Biochemist: The target is an Smr/MutS family protein from unclassified Acidocella.

Target sequence: ALEGAPAGLDKATWAKFRTQKIRAEARLDLHGHTATHAHAEVRRFLEAAHDLHMRCVEIITGQGEVIARELPHWLNAPGLRPLILAISHPHARNRGAVRVLLRRIRA

Starting binder: DEYEFIFIDKLYPENPEYFEAFIEFYRENGRSEKGPRIGRNEFGQPVIYFEDEEDLEEAMELFLIFDELVEELLEEEEQ

Folding the sequences together gives this model.
Amino acid sequence: ALEGAPAGLDKATWAKFRTQKIRAEARLDLHGHTATHAHAEVRRFLEAAHDLHMRCVEIITGQGEVIARELPHWLNAPGLRPLILAISHPHARNRGAVRVLLRRIRA
Amino acid sequence: DEYEFIFIDKLYPENPEYFEAFIEFYRENGRSEKGPRIGRNEFGQPVIYFEDEEDLEEAMELFLIFDELVEELLEEEEQ
Repeated sequence: ALEGAPAGLDKATWAKFRTQKIRAEARLDLHGHTATHAHAEVRRFLEAAHDLHMRCVEIITGQGEVIARELPHWLNAPGLRPLILAISHPHARNRGAVRVLLRRIRA
Repeated sequence: DEYEFIFIDKLYPENPEYFEAFIEFYRENGRSEKGPRIGRNEFGQPVIYFEDEEDLEEAMELFLIFDELVEELLEEEEQ
């Protein structure tokens, strides 16, 4: 299905794309939230970010271990999973942060 | 500790070739000489592990480029 994908692009085109730096276009900070409120906020945040064509956002779970433990399950649920391409944990230990790469909206 | 890049893409597991194509794209275009360590998480999703944040950030950047190119190819096939 992906045979013949990008390997054919010339080096100048790839060099141009490789210099783009990725940045979170929005951040949601869940410090101080209950798990119930955090879940609702995450859903609303990701739906809004996707509707606005954002490709990378960040969710900060804070030091509350319940939210950090539950977040992967929320992201994998049927309501949100279709919006998500990938997740990364760039600062997992000290503040609990997750970056979420969002599915492209096709024109 | 290791940094994790977890693939949730809706095409996986129905199209494992997407992940494999990204890994080849990463090898051809990444700046790191270290091969990535690949595993699976508790949800069965592929995970790439990196020892430093700069490699993780590069992989995230390359993945978004890769995904845009795949989407362009899929759009062309629909026409």

Structural biologist: All structures and binding changes here are computed predictions, not laboratory measurements.

Biochemist: Is binding impaired by I6M with F43V?

Structural biologist: Yes, in the prediction, so the start remains the reference. M6, in the binder's first strand, keeps its backbone hydrogen bond to target I87. Loop residue F43 rests against target P72, H73 and N76, which the smaller valine apparently cannot reach.

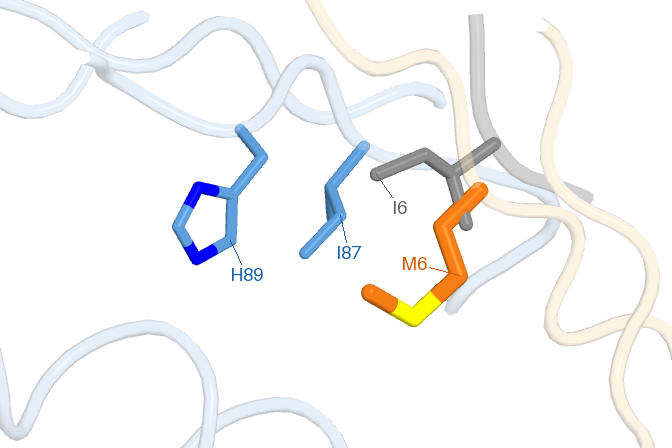
I6M beside target I87 and H89, with the old side chain gray, the new one orange and target residues blue. Each close-up shows one of several predicted models, with close polar atoms joined by dashes; the text goes by what most predictions agree on, which may be fewer bonds.

Biochemist: Do E75K and E78M weaken or strengthen binding?

Structural biologist: Neither; predicted binding is steady and the reference stays. These third-helix positions lose salt bridges to target R104 and R106, which seem dispensable.

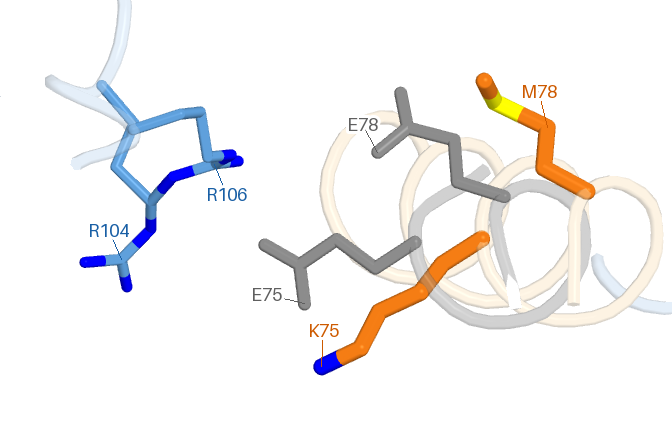
E75K and E78M with target R104 and R106.

Biochemist: Is my colleague right that the F43L, E75I candidate binds more poorly than the reference?

Structural biologist: The prediction agrees, so it is dropped. Leucine retains only target N76 from the ring's patch, and I75 cannot pair with target R104. Losing that bridge was tolerated before, which points toward F43L.

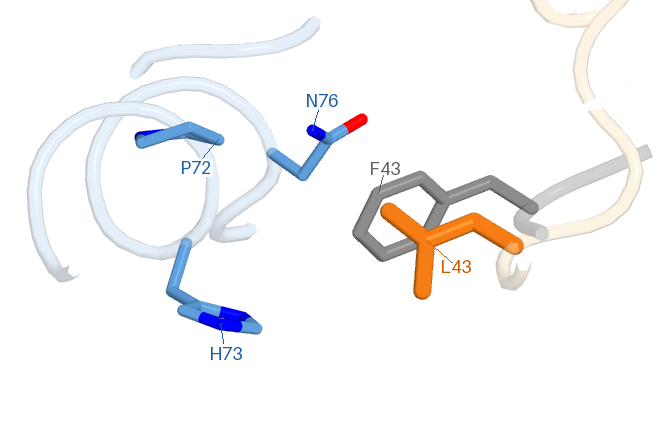
F43L with target P72, H73 and N76.

Biochemist: Is binding lower or higher after D1E and Q45E?

Structural biologist: Much lower, as modelled, and neither is kept. The binder's N-terminus loses its salt bridge to target R93, and position 45, in the third strand, loses its hydrogen bond to target N76. A charged carboxylate may be a poor substitute for the amide there.

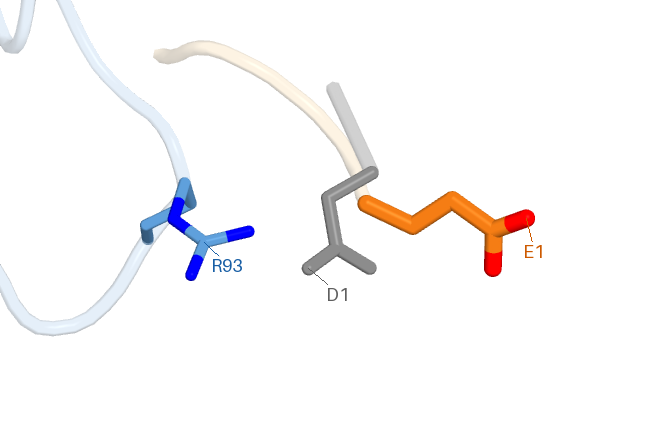
D1E with target R93.

Biochemist: Does the E58D, E68D candidate improve binding?

Structural biologist: Yes, predicted binding improves, making it the reference. In the third helix, D58 gains a salt bridge to target R18, while D68 keeps target R55 and adds R104. Shorter acids may position their charges better, though neither edit is isolated.

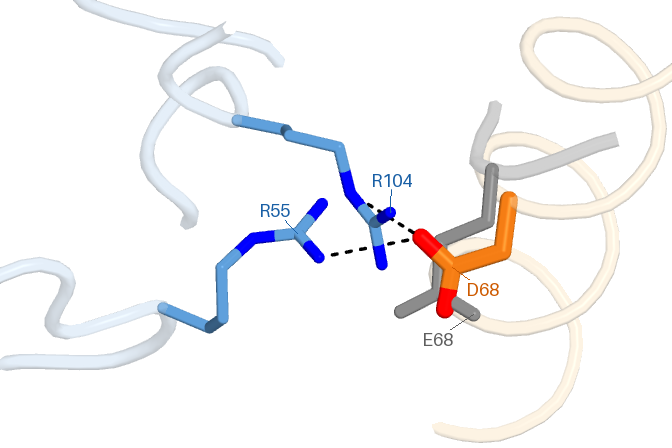
E68D with target R55 and R104.

Biochemist: Is binding impaired by I23L, Q45N and E72D?

Structural biologist: No, it is predicted to be enhanced, and all three join the reference. Third-helix D72 makes a new salt bridge to target R104, a plausible contributor. N45 preserves the amide's hydrogen bond to target N76, and second-helix position 23 stays off the interface.

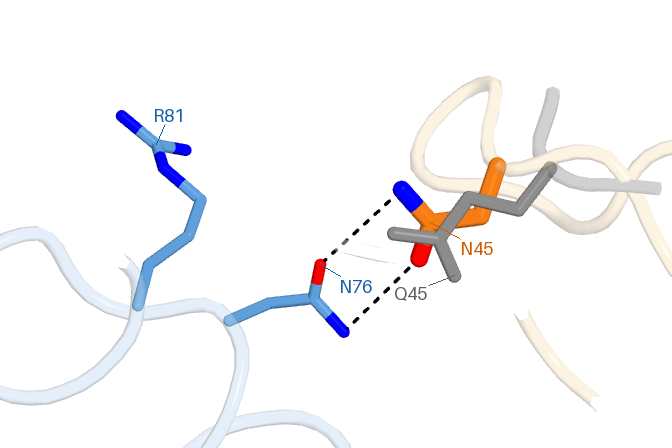
Q45N with target N76 and R81.

Biochemist: Do N29A and E71F weaken or strengthen binding?

Structural biologist: Neither, by prediction, so the reference holds. Second-helix A29 gains backbone hydrogen bonds to target E3 and G4. Third-helix F71 lies against target R104 and R106, giving up the salt bridge to R106. Gains and losses may cancel.

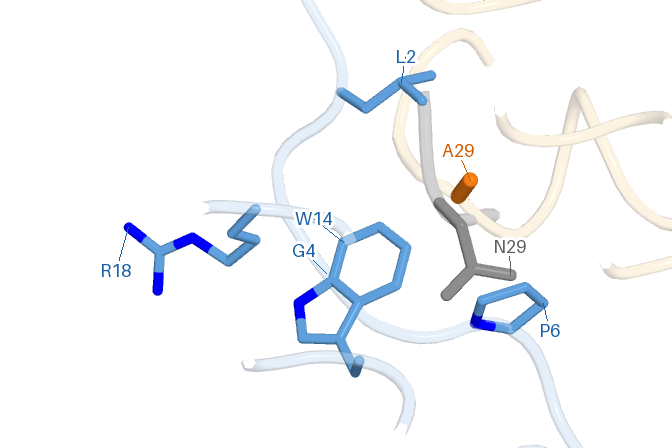
N29A with target L2, G4, P6, W14 and R18.

Biochemist: My colleague expects D1K with L74M to bind more poorly. Is that so?

Structural biologist: No, computed binding is comparable, and the reference stays. K1 loses contact with target H91 and R93, and third-helix position 74 only grazed target R106 anyway. The N-terminal salt bridge looks optional.

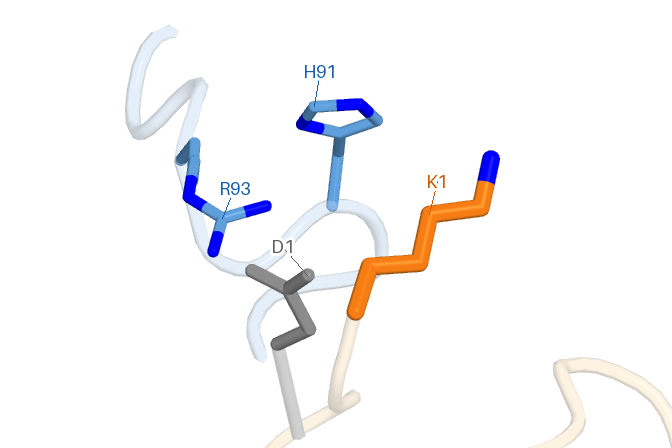
D1K with target H91 and R93.

Biochemist: Is binding lower or higher after D9S, K10P and G35E?

Structural biologist: Essentially the same in the prediction, so none is adopted. Loop residue S9 trades a salt bridge to target R103 for a backbone hydrogen bond to target L85. First-helix P10 loses lysine's packing on L85, and loop position 35 stays clear of the target.

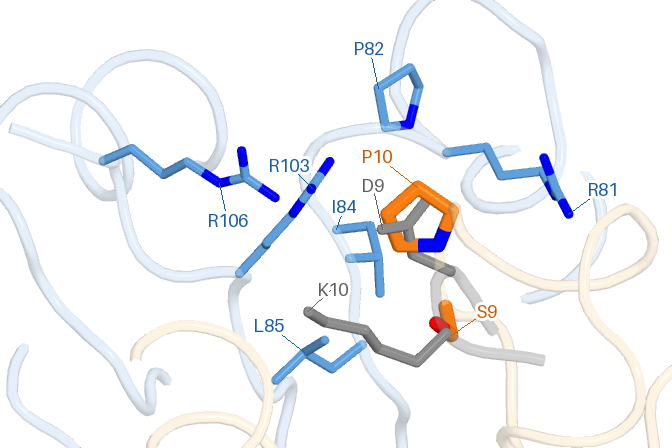
D9S and K10P near target R81, I84, L85 and R103.

Biochemist: Does D9S, K10P and R27K improve on the reference?

Structural biologist: No, predicted binding declines, and the candidate is set aside. S9 now bonds to the backbone of target L85 but not I84, and P10 meets target P82 and R103. Second-helix position 27 has no steady contact either way, so the contacts do not clearly explain the difference from the previous candidate.

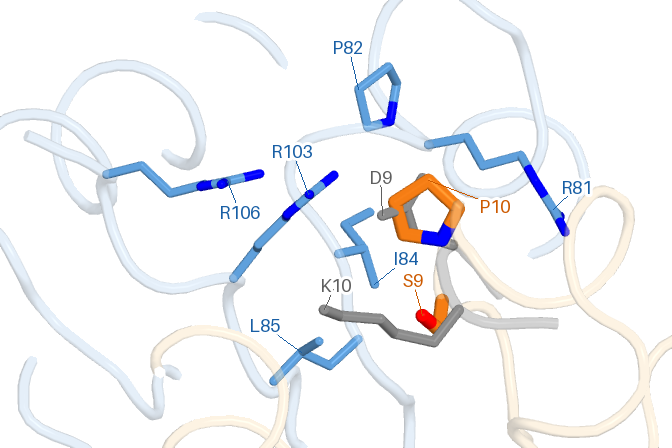
D9S and K10P near target P82, I84, L85 and R103.

Biochemist: Is binding impaired by I8S with D68S?

Structural biologist: Yes, severely in the prediction, so both are dropped. Loop residue I8 nestles against target R81, I84 and I87, whereas serine keeps only the backbone bond to target L85. S68 forfeits the salt bridges to target R55 and R104. Either loss could matter.

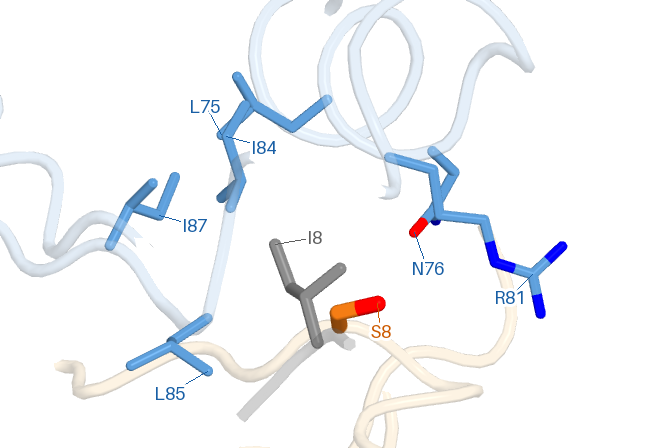
I8S with target R81, I84, L85 and I87.

Biochemist: Do F43N, N45Y and D68Q weaken or strengthen binding?

Structural biologist: They weaken predicted binding greatly, and the reference stands. The candidate has no reliable placement, so its contacts cannot be read. It removes the ring beside target H73, the amide bonded to target N76 and the charge facing target R55 and R104 all at once.

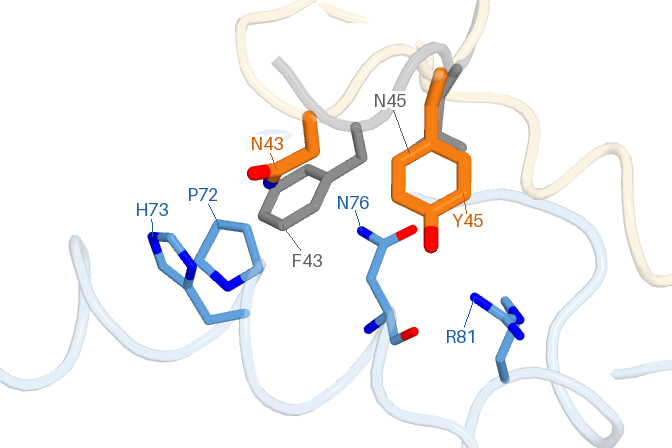
F43N and N45Y, laid onto the earlier design's pose, with target P72, H73, N76 and R81.

Biochemist: Does F25V, E53A and F66L bind more poorly, as my colleague thinks?

Structural biologist: Yes, as modelled, and it is discarded. Second-helix position 25 shifts from target P6 to L9, which third-helix L66 also meets. A53, in that same third helix, loses a salt bridge to target R99. Lost bulk or lost charge could be responsible.

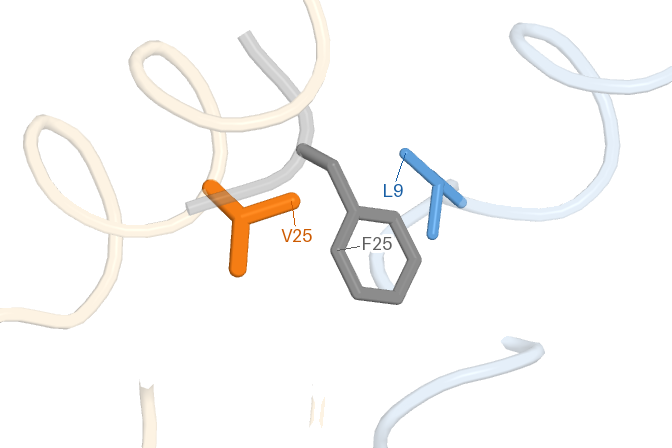
F25V with target L9, the old binder laid onto the new pose.

Biochemist: Is binding lower or higher after D1E and Y12F?

Structural biologist: Neither; the prediction is level and the reference unchanged. E1 again loses target R93, and first-helix position 12 only brushes the target with either ring. Since D1E is tolerated here, Q45E is the likelier cause of the earlier large drop.

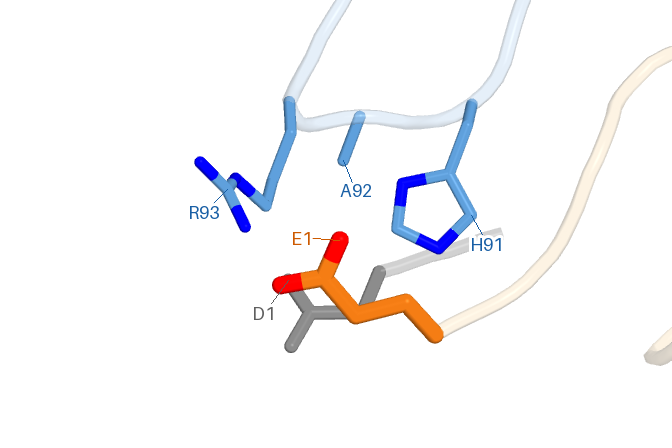
D1E with target H91, A92 and R93.

Biochemist: Does I8T with E57K improve binding?

Structural biologist: No, expected binding declines, so neither is kept. T8 still touches target I84 but loses R81 and I87, again suggesting a need for hydrophobic bulk. Third-helix K57 also replaces an acid paired with target R99 by a like charge.

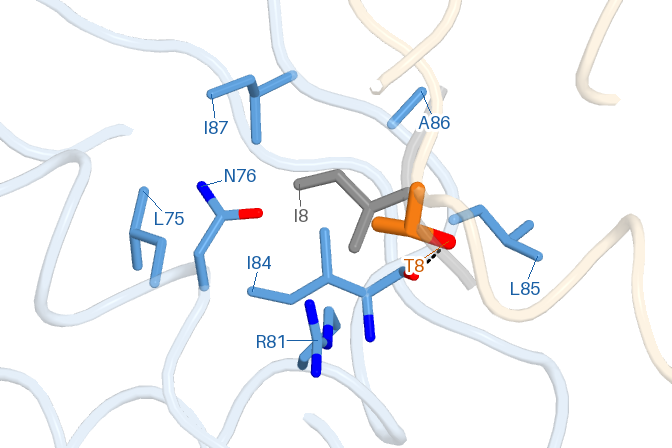
I8T with target R81, I84, L85 and I87.

Biochemist: Is binding impaired by D9S with P13V?

Structural biologist: No, predicted binding is enhanced, and this becomes the reference. S9 gives up target R103 but packs against target L85 and bonds to the backbone of both I84 and L85. First-helix position 13 has no steady contact before or after. D9S brought no gain alongside K10P, so its neighbours may matter.

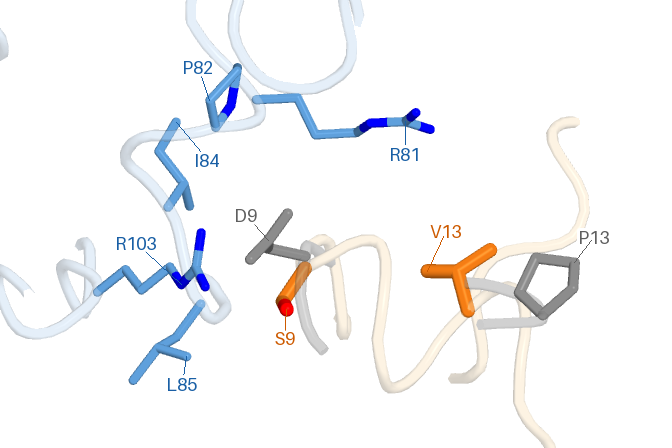
D9S and P13V near target R81, I84, L85 and R103.

Biochemist: Do F5M, F25Y and E71D weaken or strengthen binding?

Structural biologist: Neither; computed binding holds, as does the reference. First-strand M5 only skims target A86, I87 and L101, where phenylalanine packed. Y25 keeps target W14 but loses P6. D71 keeps its bridge to target R106 and swaps R103 for R104, perhaps compensating.

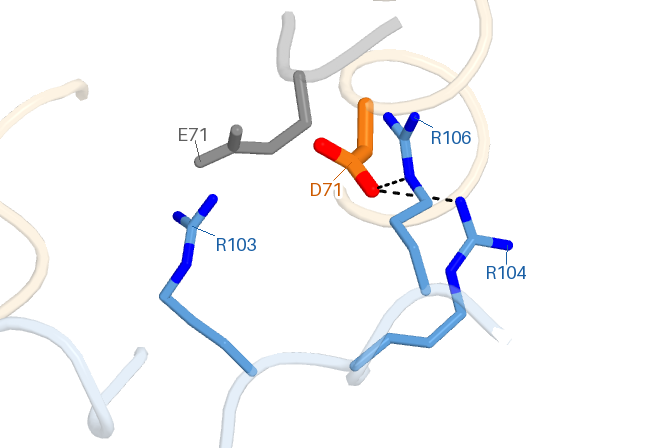
E71D with target R103, R104 and R106.

Biochemist: Which design is best overall?

Structural biologist: The one carrying D9S, P13V, I23L, Q45N, E58D, E68D and E72D. It is predicted to bind far better than the start, with a confidently modelled interface.

Its sequence: DEYEFIFISKLYVENPEYFEAFLEFYRENGRSEKGPRIGRNEFGNPVIYFEDEEDLEDAMELFLIFDDLVEDLLEEEEQ

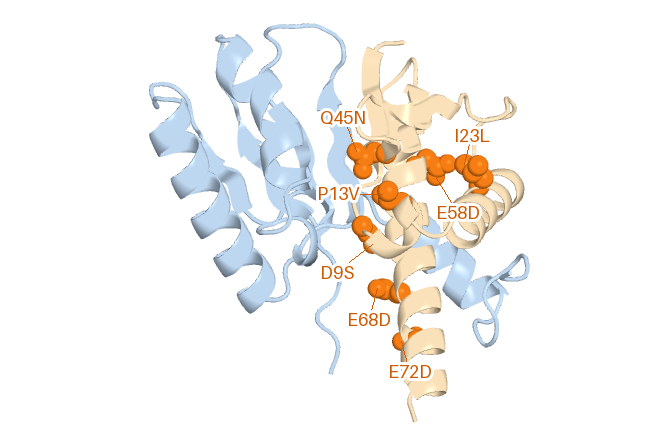
The final complex, with the target pale blue, the binder pale orange and side chains that differ from the start as orange spheres.

Biochemist: What does this target want from a binder?

Structural biologist: The predictions favor a binder strand and following loop whose backbone pairs along target I84 to H91, with a bulky hydrophobe at binder position 8. They favor aromatic rings at binder 43, beside target H73, and at 25, near target P6 and W14, plus a neutral amide at 45 for target N76.

The binder's third helix lays M60, F63 and L64 over target I22, L85, A86 and L101, though these were never varied. Around them, the predictions favor acids facing target arginines: D58 for R18, E53 and E57 for R99, D68 for R55 and R104, and D72 for R104. The charges at binder 1, 75 and 78 appear to matter little.

Because edits came in groups, these assignments are inferences. The predictions argue against shrinking binder 8, 25 or 43, putting an acid at 45, or removing the acids at 53, 57 and 68.